# Side-chain edits at the interface between a nanobody and a superoxide dismutase

The target was a superoxide dismutase from Pantoea, or possibly one domain of it.

Target sequence: MKFLVLLTPVAGRDPAEFRPYAVAEMQAVWNDYKAGALREIYFSPSPLIVSVIYETSARDELETLVARLPMVEADLLSVQIVEMGPMHSFEVLFAPTAA

Starting nanobody, numbered sequentially rather than by an antibody scheme: QVQLVESGGGLVQAGGSLRLSCAVSGRTSNVLVMGWFRQAPGKEREFVATILVLKNRLLYADSVKGRFTISRDTAKNMVFLQMNSLKIEDTALYYCAVSRTYRANRFLLPSEYDYWGQGTQVTVSS

Structure prediction before any mutation:
């Protein structure tokens, strides 16, 4: 199963609160990447969003991986999870032309 | 995208029990917070109980703690509220609600929930 996870700073948090977690957060991301569950990670500066692509065997595995991220555990990040599937609309490119 | 249908409300004598059910359908895989709220006539909608998926925690309003239990059946996409030792003050329209976003310390607020059911009436008589 493939998931998009959106991580955004909790409003009103001082940026300095994040700094003690930076190494632990990146280590957790690296470990999950090496294990094959975390596939891609991207930073958007405005609005500030970290976008993560996970692939796991089940939703429960995904929840475990996200819940143990140090900044999620510390309630510094808001989390949104979006399950993704194949882009079925590509089929229109291979269907007979309507006429 | 997410539809909620509550059931199990009714008339019950004080001291009795009811079990409320909430059938959750649609894009349920995106849900991170599941809760129950209630609204008595002339009052604001108030928090009752919530399930925080990412924290694996159950939270309750002080007024229902020890009497109510929130639970879910993940396979059936059901959320439940077991209400025991019911009091007249528990009389209200009970709503199930879900959020796709987890924000710490925000799940007590009705405004943080994306989708709501239509409610089921619980009436406690003496």
């Amino acid at each position: 199963m493939k998931f998009l996870v959106l991580l955004t700073p909790v409003a009103g948090r001082d940026p300095a609160e994040f700094r003690p977690y930076a190494v632990a957060e990146m280590q957790a991301v690296w470990n999950d990447y090496k294990a094959g569950a975390l596939r891609e990670i991207y930073f958007s500066p405005s609005p500030l969003i970290v976008s993560v692509i996970y692939e796991t065997s089940a939703r429960d595995e995904l929840e475990t991986l996200v819940a143990r991220l140090p900044m999620v555990e510390a309630d510094l990040l808001s989390v949104q999870i979006v399950e993704m599937g194949p882009m079925h609309s590509f089929e229109v490119l291979f269907a007979p032309t309507a006429a | 995208q997410v539809q909620l249908v509550e059931s199990g409300g009714g008339l019950v004598q004080a001291g009795g029990s009811l079990r409320l059910s909430c059938a959750v359908s649609g894009r349920t895989s995106n849900v991170l917070v599941m809760g129950w709220f209630r609204q008595a006539p002339g009052k604001e909608r108030e928090f009752v109980a919530t399930i925080l998926v990412l924290k694996n925690r159950l939270l309750y309003a002080d007024s229902v703690k020890g009497r109510f239990t929130i639970s879910r059946d993940t396979a059936k996409n059901m959320v439940f509220l077991q209400m025991n030792s019911l009091k007249i003050e528990d009389t209200a329209l009970y709503y199930c609600a879900v959020s796709r976003t987890y924000r710490a310390n925000r799940f007590l607020l009705p405004s943080e929930y994306d989708y709501w059911g239509q409610g089921t009436q619980v009436t406690v008589s003496s």

All structures and binding effects described here were computed, and none was measured.

## The CDR loops of the starting design

The first trial paired N56G in CDR2 with N105L in CDR3, and predicted that this variant, if tested, should come out behind the starting design. Neither asparagine had held a steady contact with the target, yet the variant could not be placed with confidence. The contacts did not explain the loss, and the starting design remained the template for further edits.

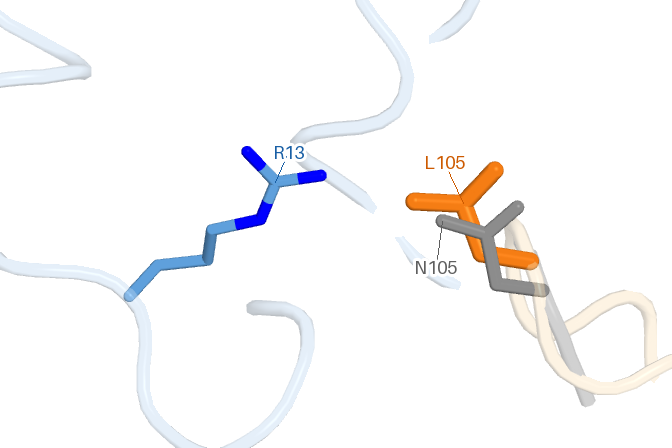
N105L near the target's R13, with the old side chain in gray, the new one in orange and target residues in blue. In every panel, a dashed line is a polar contact in that particular model; the text follows the consensus of the predictions, so the two can differ.

Introducing N30S into CDR1 left the predicted affinity about unchanged. N30 had hydrogen-bonded to the backbone of the target's E83, whereas the shorter serine bonded to the backbone of I81 on the same strand. One polar contact apparently stood in for the other, and the edit was not kept.

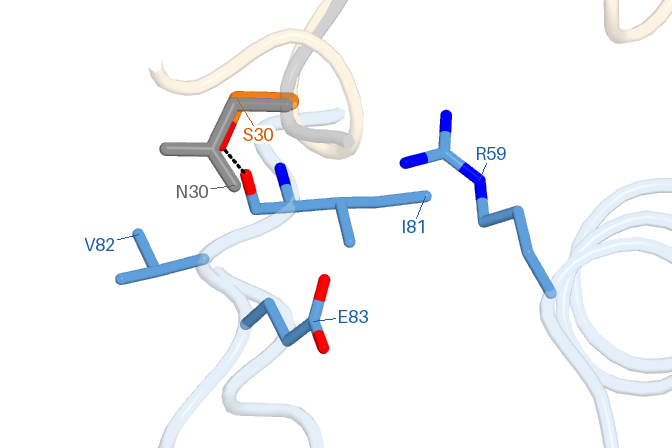
N30S with the target's R59, I81, V82 and E83.

All told, the Y102F+R103K variant was predicted to bind more weakly. In CDR3, Y102 had hydrogen-bonded to the target's D75 and paired backbone to backbone with V79, while R103 only grazed S78. The variant had no reliable pose. Loss of the tyrosine hydroxyl may have contributed, but the two edits could not be separated.

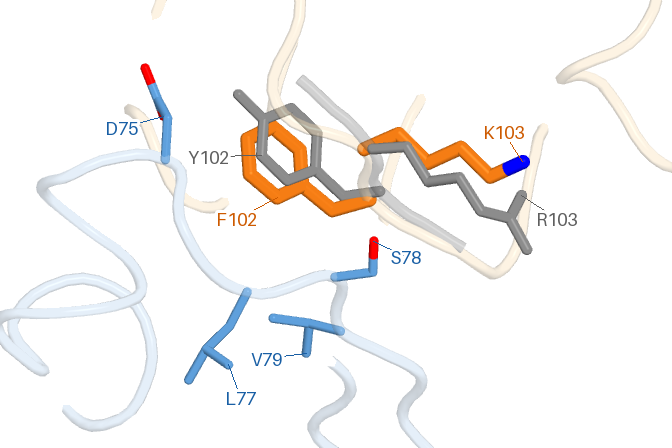
Y102F+R103K with the target's D75, L77, S78 and V79.

L32Y, in CDR1, was expected to fall behind the template if tested. The leucine had rested against the target's V79 and I81, two hydrophobic strand residues, and with tyrosine the binding mode became uncertain. A larger, rigid ring with a polar tip probably fitted this patch less well.

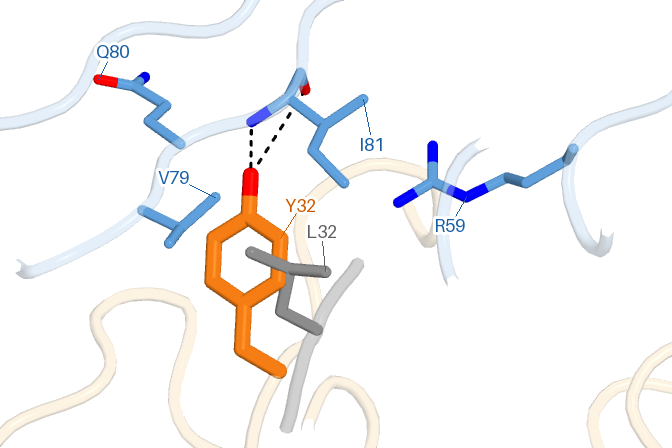
L32Y with the target's R59, V79, Q80 and I81.

## CDR2 and the start of CDR3

Introducing V53N+K55D into CDR2 greatly increased the predicted affinity, and the variant became the template. V53 had packed against the target's E63, which N53 only brushed. K55 had formed a salt bridge with D75 and hydrogen bonds to the backbone of V72 and E73, whereas D55 made no lasting contact.

Both positions thus gave up contacts, and the interface shifted around them. In CDR1, S29 and N30 lost their hydrogen bonds to the target's E83, and V31 lost its backbone bond to R59. In CDR3, T101 gained a hydrogen bond to the target's Q80, and Y102 now packed against V72 and V79. The gain may have come from this better seating of CDR3, although neither edit could be credited alone.

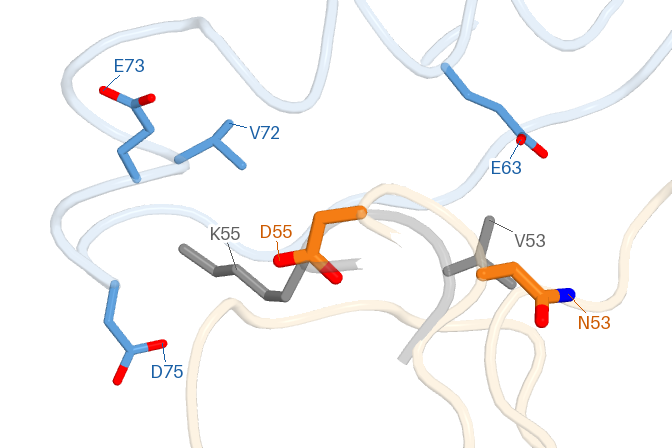
V53N+K55D with the target's E63, V72, E73 and D75.

The T101D+Y102T variant was, all told, predicted to bind far more weakly. It replaced both the binder's threonine that bonded to Q80 and the ring that lay against V72 and V79, and no dependable pose emerged. A small threonine at 102 presumably could not cover that hydrophobic surface, though the new charge at 101 may also have mattered.

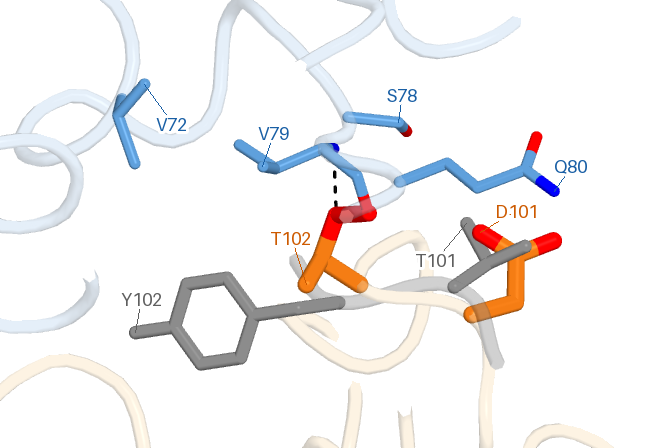
T101D+Y102T with the target's V72, S78, V79 and Q80.

If tested alone, T101F was expected to come out far behind the template. Phenylalanine cannot make the side-chain hydrogen bond that threonine offered the target's Q80, and the complex again could not be modelled confidently. Together with the preceding trial, this suggested that a small, neutral, polar residue suited position 101.

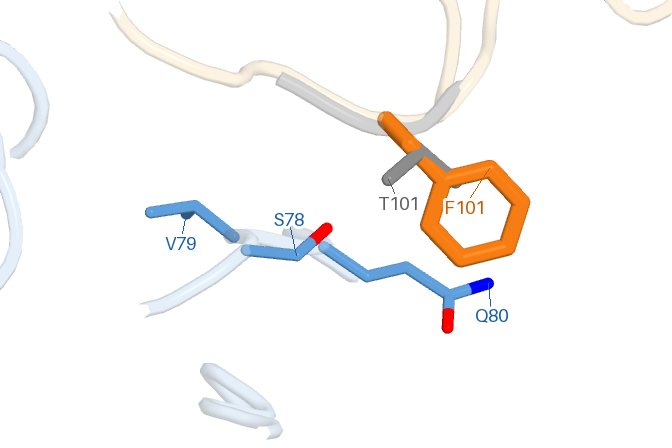
T101F with the target's S78, V79 and Q80.

Introducing R100E into CDR3 increased the predicted affinity, and the edit was carried forward. Arginine and glutamate alike made only marginal contact with the target's V79 and Q80, so direct contacts did not account for the gain. The charge reversal may instead have acted on the shape or electrostatics of the loop.

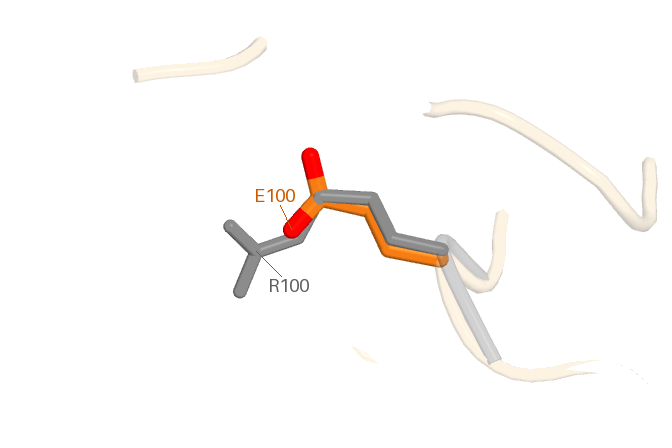
R100E, with no target residue close enough to be drawn.

## The target's D75 loop and neighbouring helix

All told, the N30S+N105L variant was predicted to bind more strongly, and it became the template. In CDR1, N30 had by now only skimmed the target's I81, V82 and E83, and S30 only skimmed I81. In CDR3, N105 had scarcely reached D75, whereas L105 packed against it and made a backbone hydrogen bond to it.

These contacts, and the earlier neutral result for N30S, pointed toward the leucine, although it was never tried alone. The same leucine had been part of a weaker prediction in the first trial, with a different partner edit and template.

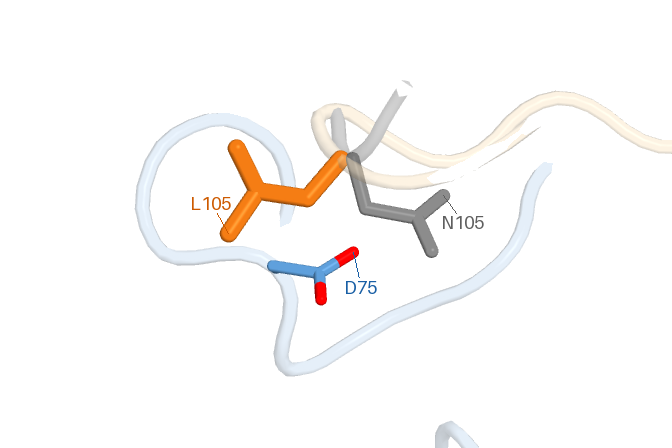
N105L with the target's D75.

R103Q was expected to trail the template by a wide margin. By this stage the binder's R103 packed against the target's V10 and formed a salt bridge with D75, despite lying near the like-charged R13. Glutamine kept the V10 contact and both packed against and hydrogen-bonded to S78, but could not form the salt bridge.

The binder's R106 now approached V10, the backbone of A11 and the positive R13, while its L54 lost contact with V66. The ion pair with D75 was probably worth more than these replacement contacts, and the template kept its arginine.

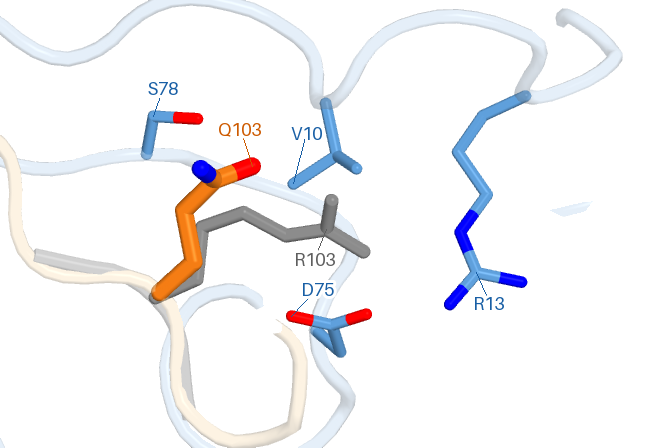
R103Q with the target's V10, R13, D75 and S78.

Introducing N53W+L54I into CDR2 sharply decreased the predicted affinity. Tryptophan, for all its size, made no more contact with the target's E63 than asparagine had. L54 had spanned E63, V66 and A67 on the helix and V79 on the strand, but I54 reached only A67, and the binder's L32 also lost V79. Isoleucine branches closer to the backbone and may have been unable to bridge helix and strand, though an effect of the tryptophan could not be excluded.

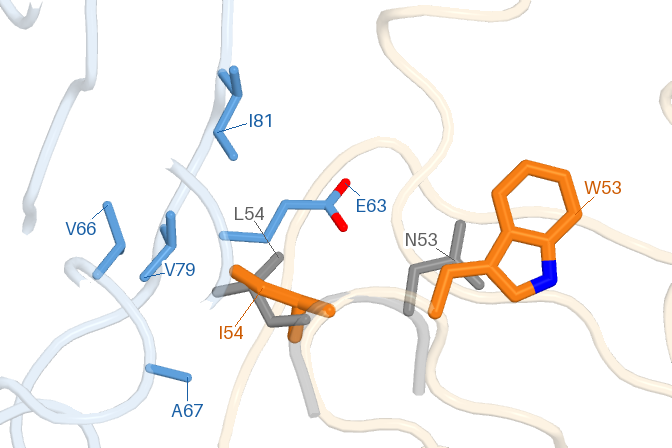
N53W+L54I with the target's E63, V66, A67, V79 and I81.

The S29T+L105I variant was likewise predicted to bind more weakly overall. In CDR1, S29 had made a backbone hydrogen bond to the target's R59, whereas T29 lay against V82 instead. In CDR3, I105 retained only a glancing contact with D75, without the leucine's packing or backbone bond. Both edits added a branch next to the backbone, and either could have disturbed its loop.

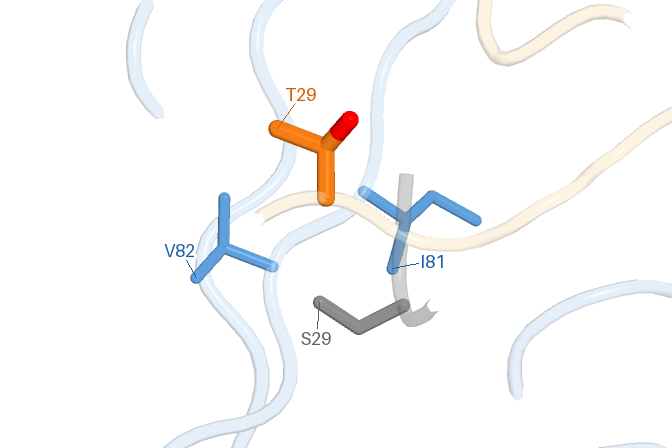
S29T with the target's I81 and V82, the old binder being laid onto the new pose.

## Side chains along CDR1 and CDR3

If tested, S30E+Y102R was expected to come out far behind the template. S30 had been peripheral, just reaching the target's I81, while Y102 had packed against V72 and V79 and paired with the V79 backbone. No convincing pose was found for the variant. A charged arginine seemed ill suited to the two valines, but the glutamate's share was unknown.

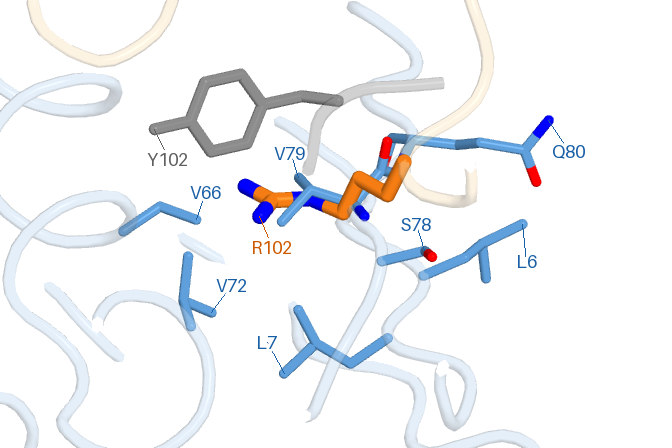
Y102R with target residues including V66, V72, S78, V79 and Q80, the variant being laid onto the earlier design's pose.

Introducing Y102W alone decreased the predicted affinity. Tryptophan preserved both the packing against the target's V72 and V79 and the backbone pairing, so the contacts gave no clear cause. Since every variant lacking Y102 had ranked lower, the site appeared to prefer the particular shape and polarity of tyrosine.

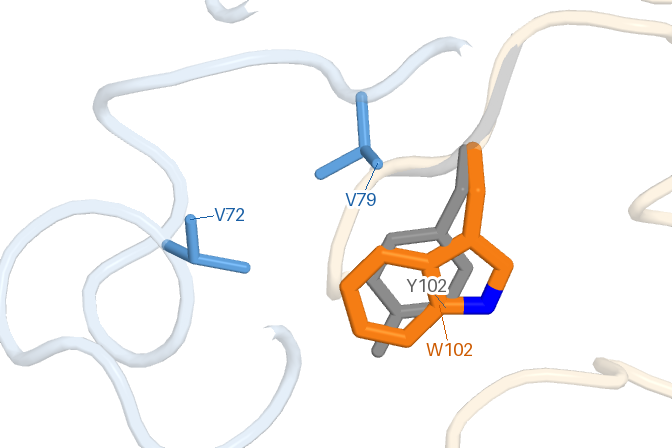
Y102W with the target's V72 and V79.

All told, the V31R variant was predicted to bind far more weakly. In CDR1, V31 had made only light contact with the target's R59, yet its replacement left the pose unresolved. A long, positive side chain next to another arginine may have caused repulsion or crowding.

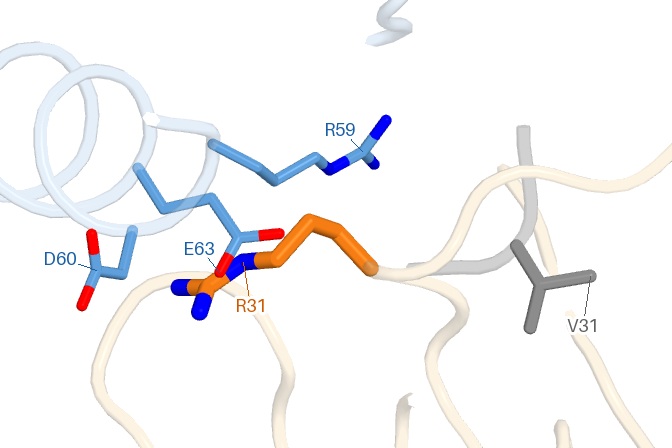
V31R with the target's R59, D60 and E63, the variant being laid onto the earlier design's pose.

A104K, in CDR3, was expected to come out ahead of the template, and was adopted. Alanine had packed against the target's D75 and made a backbone hydrogen bond to it. Lysine kept both and extended to E73, adding packing and a salt bridge. Its length and positive charge probably suited this acidic patch because they added an interaction without displacing those already at this position.

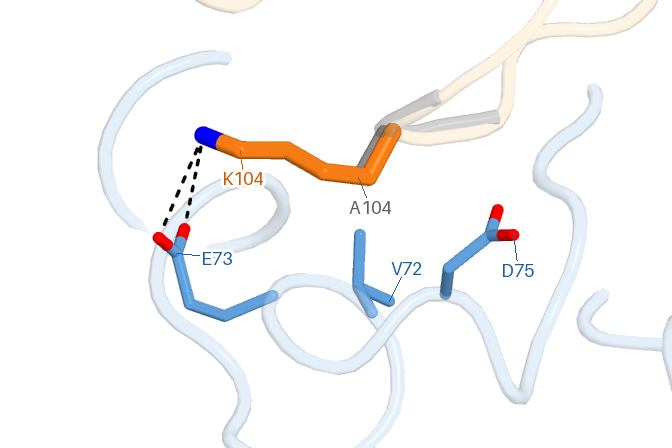
A104K with the target's V72, E73 and D75.

Introducing L105Y left the predicted affinity essentially unchanged. Tyrosine reproduced the leucine's packing and backbone hydrogen bond with the target's D75, and its ring found no further partner. The position seemed to tolerate extra bulk without rewarding it, and leucine was retained.

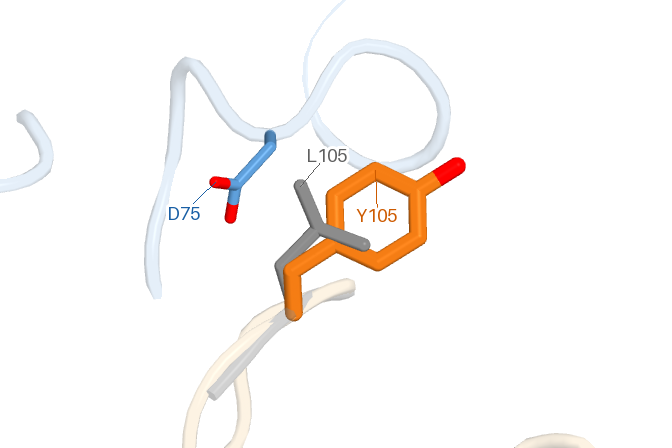
L105Y with the target's D75.

On its own, the S29T variant was predicted to bind more weakly. As before, the binder lost its backbone hydrogen bond to the target's R59, and the threonine settled against V82. The added methyl group apparently moved CDR1 into a less favorable position. S29T could therefore have accounted for the earlier loss with S29T+L105I, leaving the cost of isoleucine uncertain.

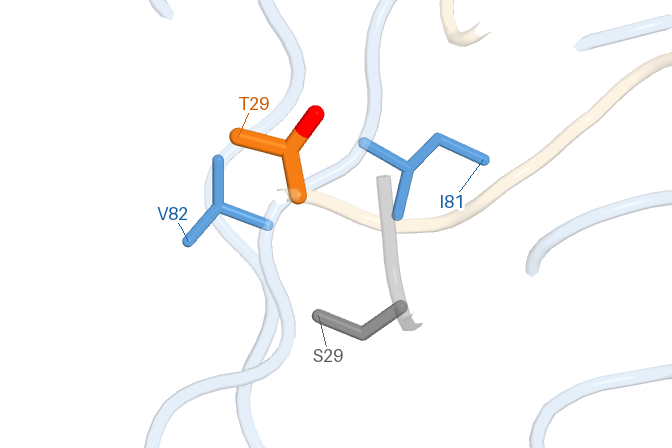
S29T with the target's I81 and V82, the old binder being laid onto the new pose.

## The interface as a whole

The best design carried N30S+V53N+K55D+R100E+A104K+N105L. It was predicted to bind far more strongly than the starting nanobody, and its interface was modelled with confidence.

Final sequence: QVQLVESGGGLVQAGGSLRLSCAVSGRTSSVLVMGWFRQAPGKEREFVATILNLDNRLLYADSVKGRFTISRDTAKNMVFLQMNSLKIEDTALYYCAVSETYRKLRFLLPSEYDYWGQGTQVTVSS

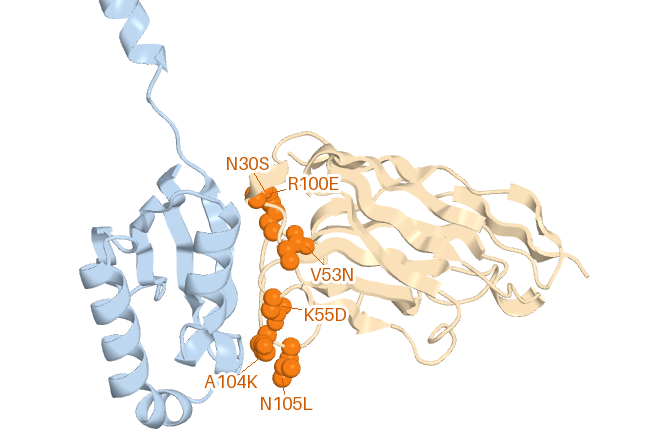
The final complex, with the target in pale blue, the binder in pale orange and the side chains that differ from the start as orange spheres.

The predictions favored a binder that covered the hydrophobic surface around the target's V79 from several sides. Tyrosine at 102 lay against V72 and V79 and paired with the strand backbone, leucine at 32 covered V79 to I81, and leucine at 54 bridged the strand and the helix from E63 to A67. At the edges, they favored small polar residues: serine at 29, whose backbone bonded to R59, and threonine at 101, near Q80.

Against the target's acidic E73 and D75, the predictions favored positive charge supplied by CDR3, with arginine at 103 pairing with D75 and lysine at 104 with E73. Leucine or tyrosine at 105 added packing and a backbone bond to D75. A salt bridge was not valuable from every position, since the largest predicted gain came with N53 and D55 and gave up the one from K55. Glutamate was also preferred to arginine at 100, for reasons the contacts did not show.

The predictions argued against aromatic bulk at 32 or 101, arginine at 31 beside the target's R59, threonine at 29, a neutral glutamine at 103 and replacement of Y102. Isoleucine at 54 was also suspect, although it was tried only alongside another edit.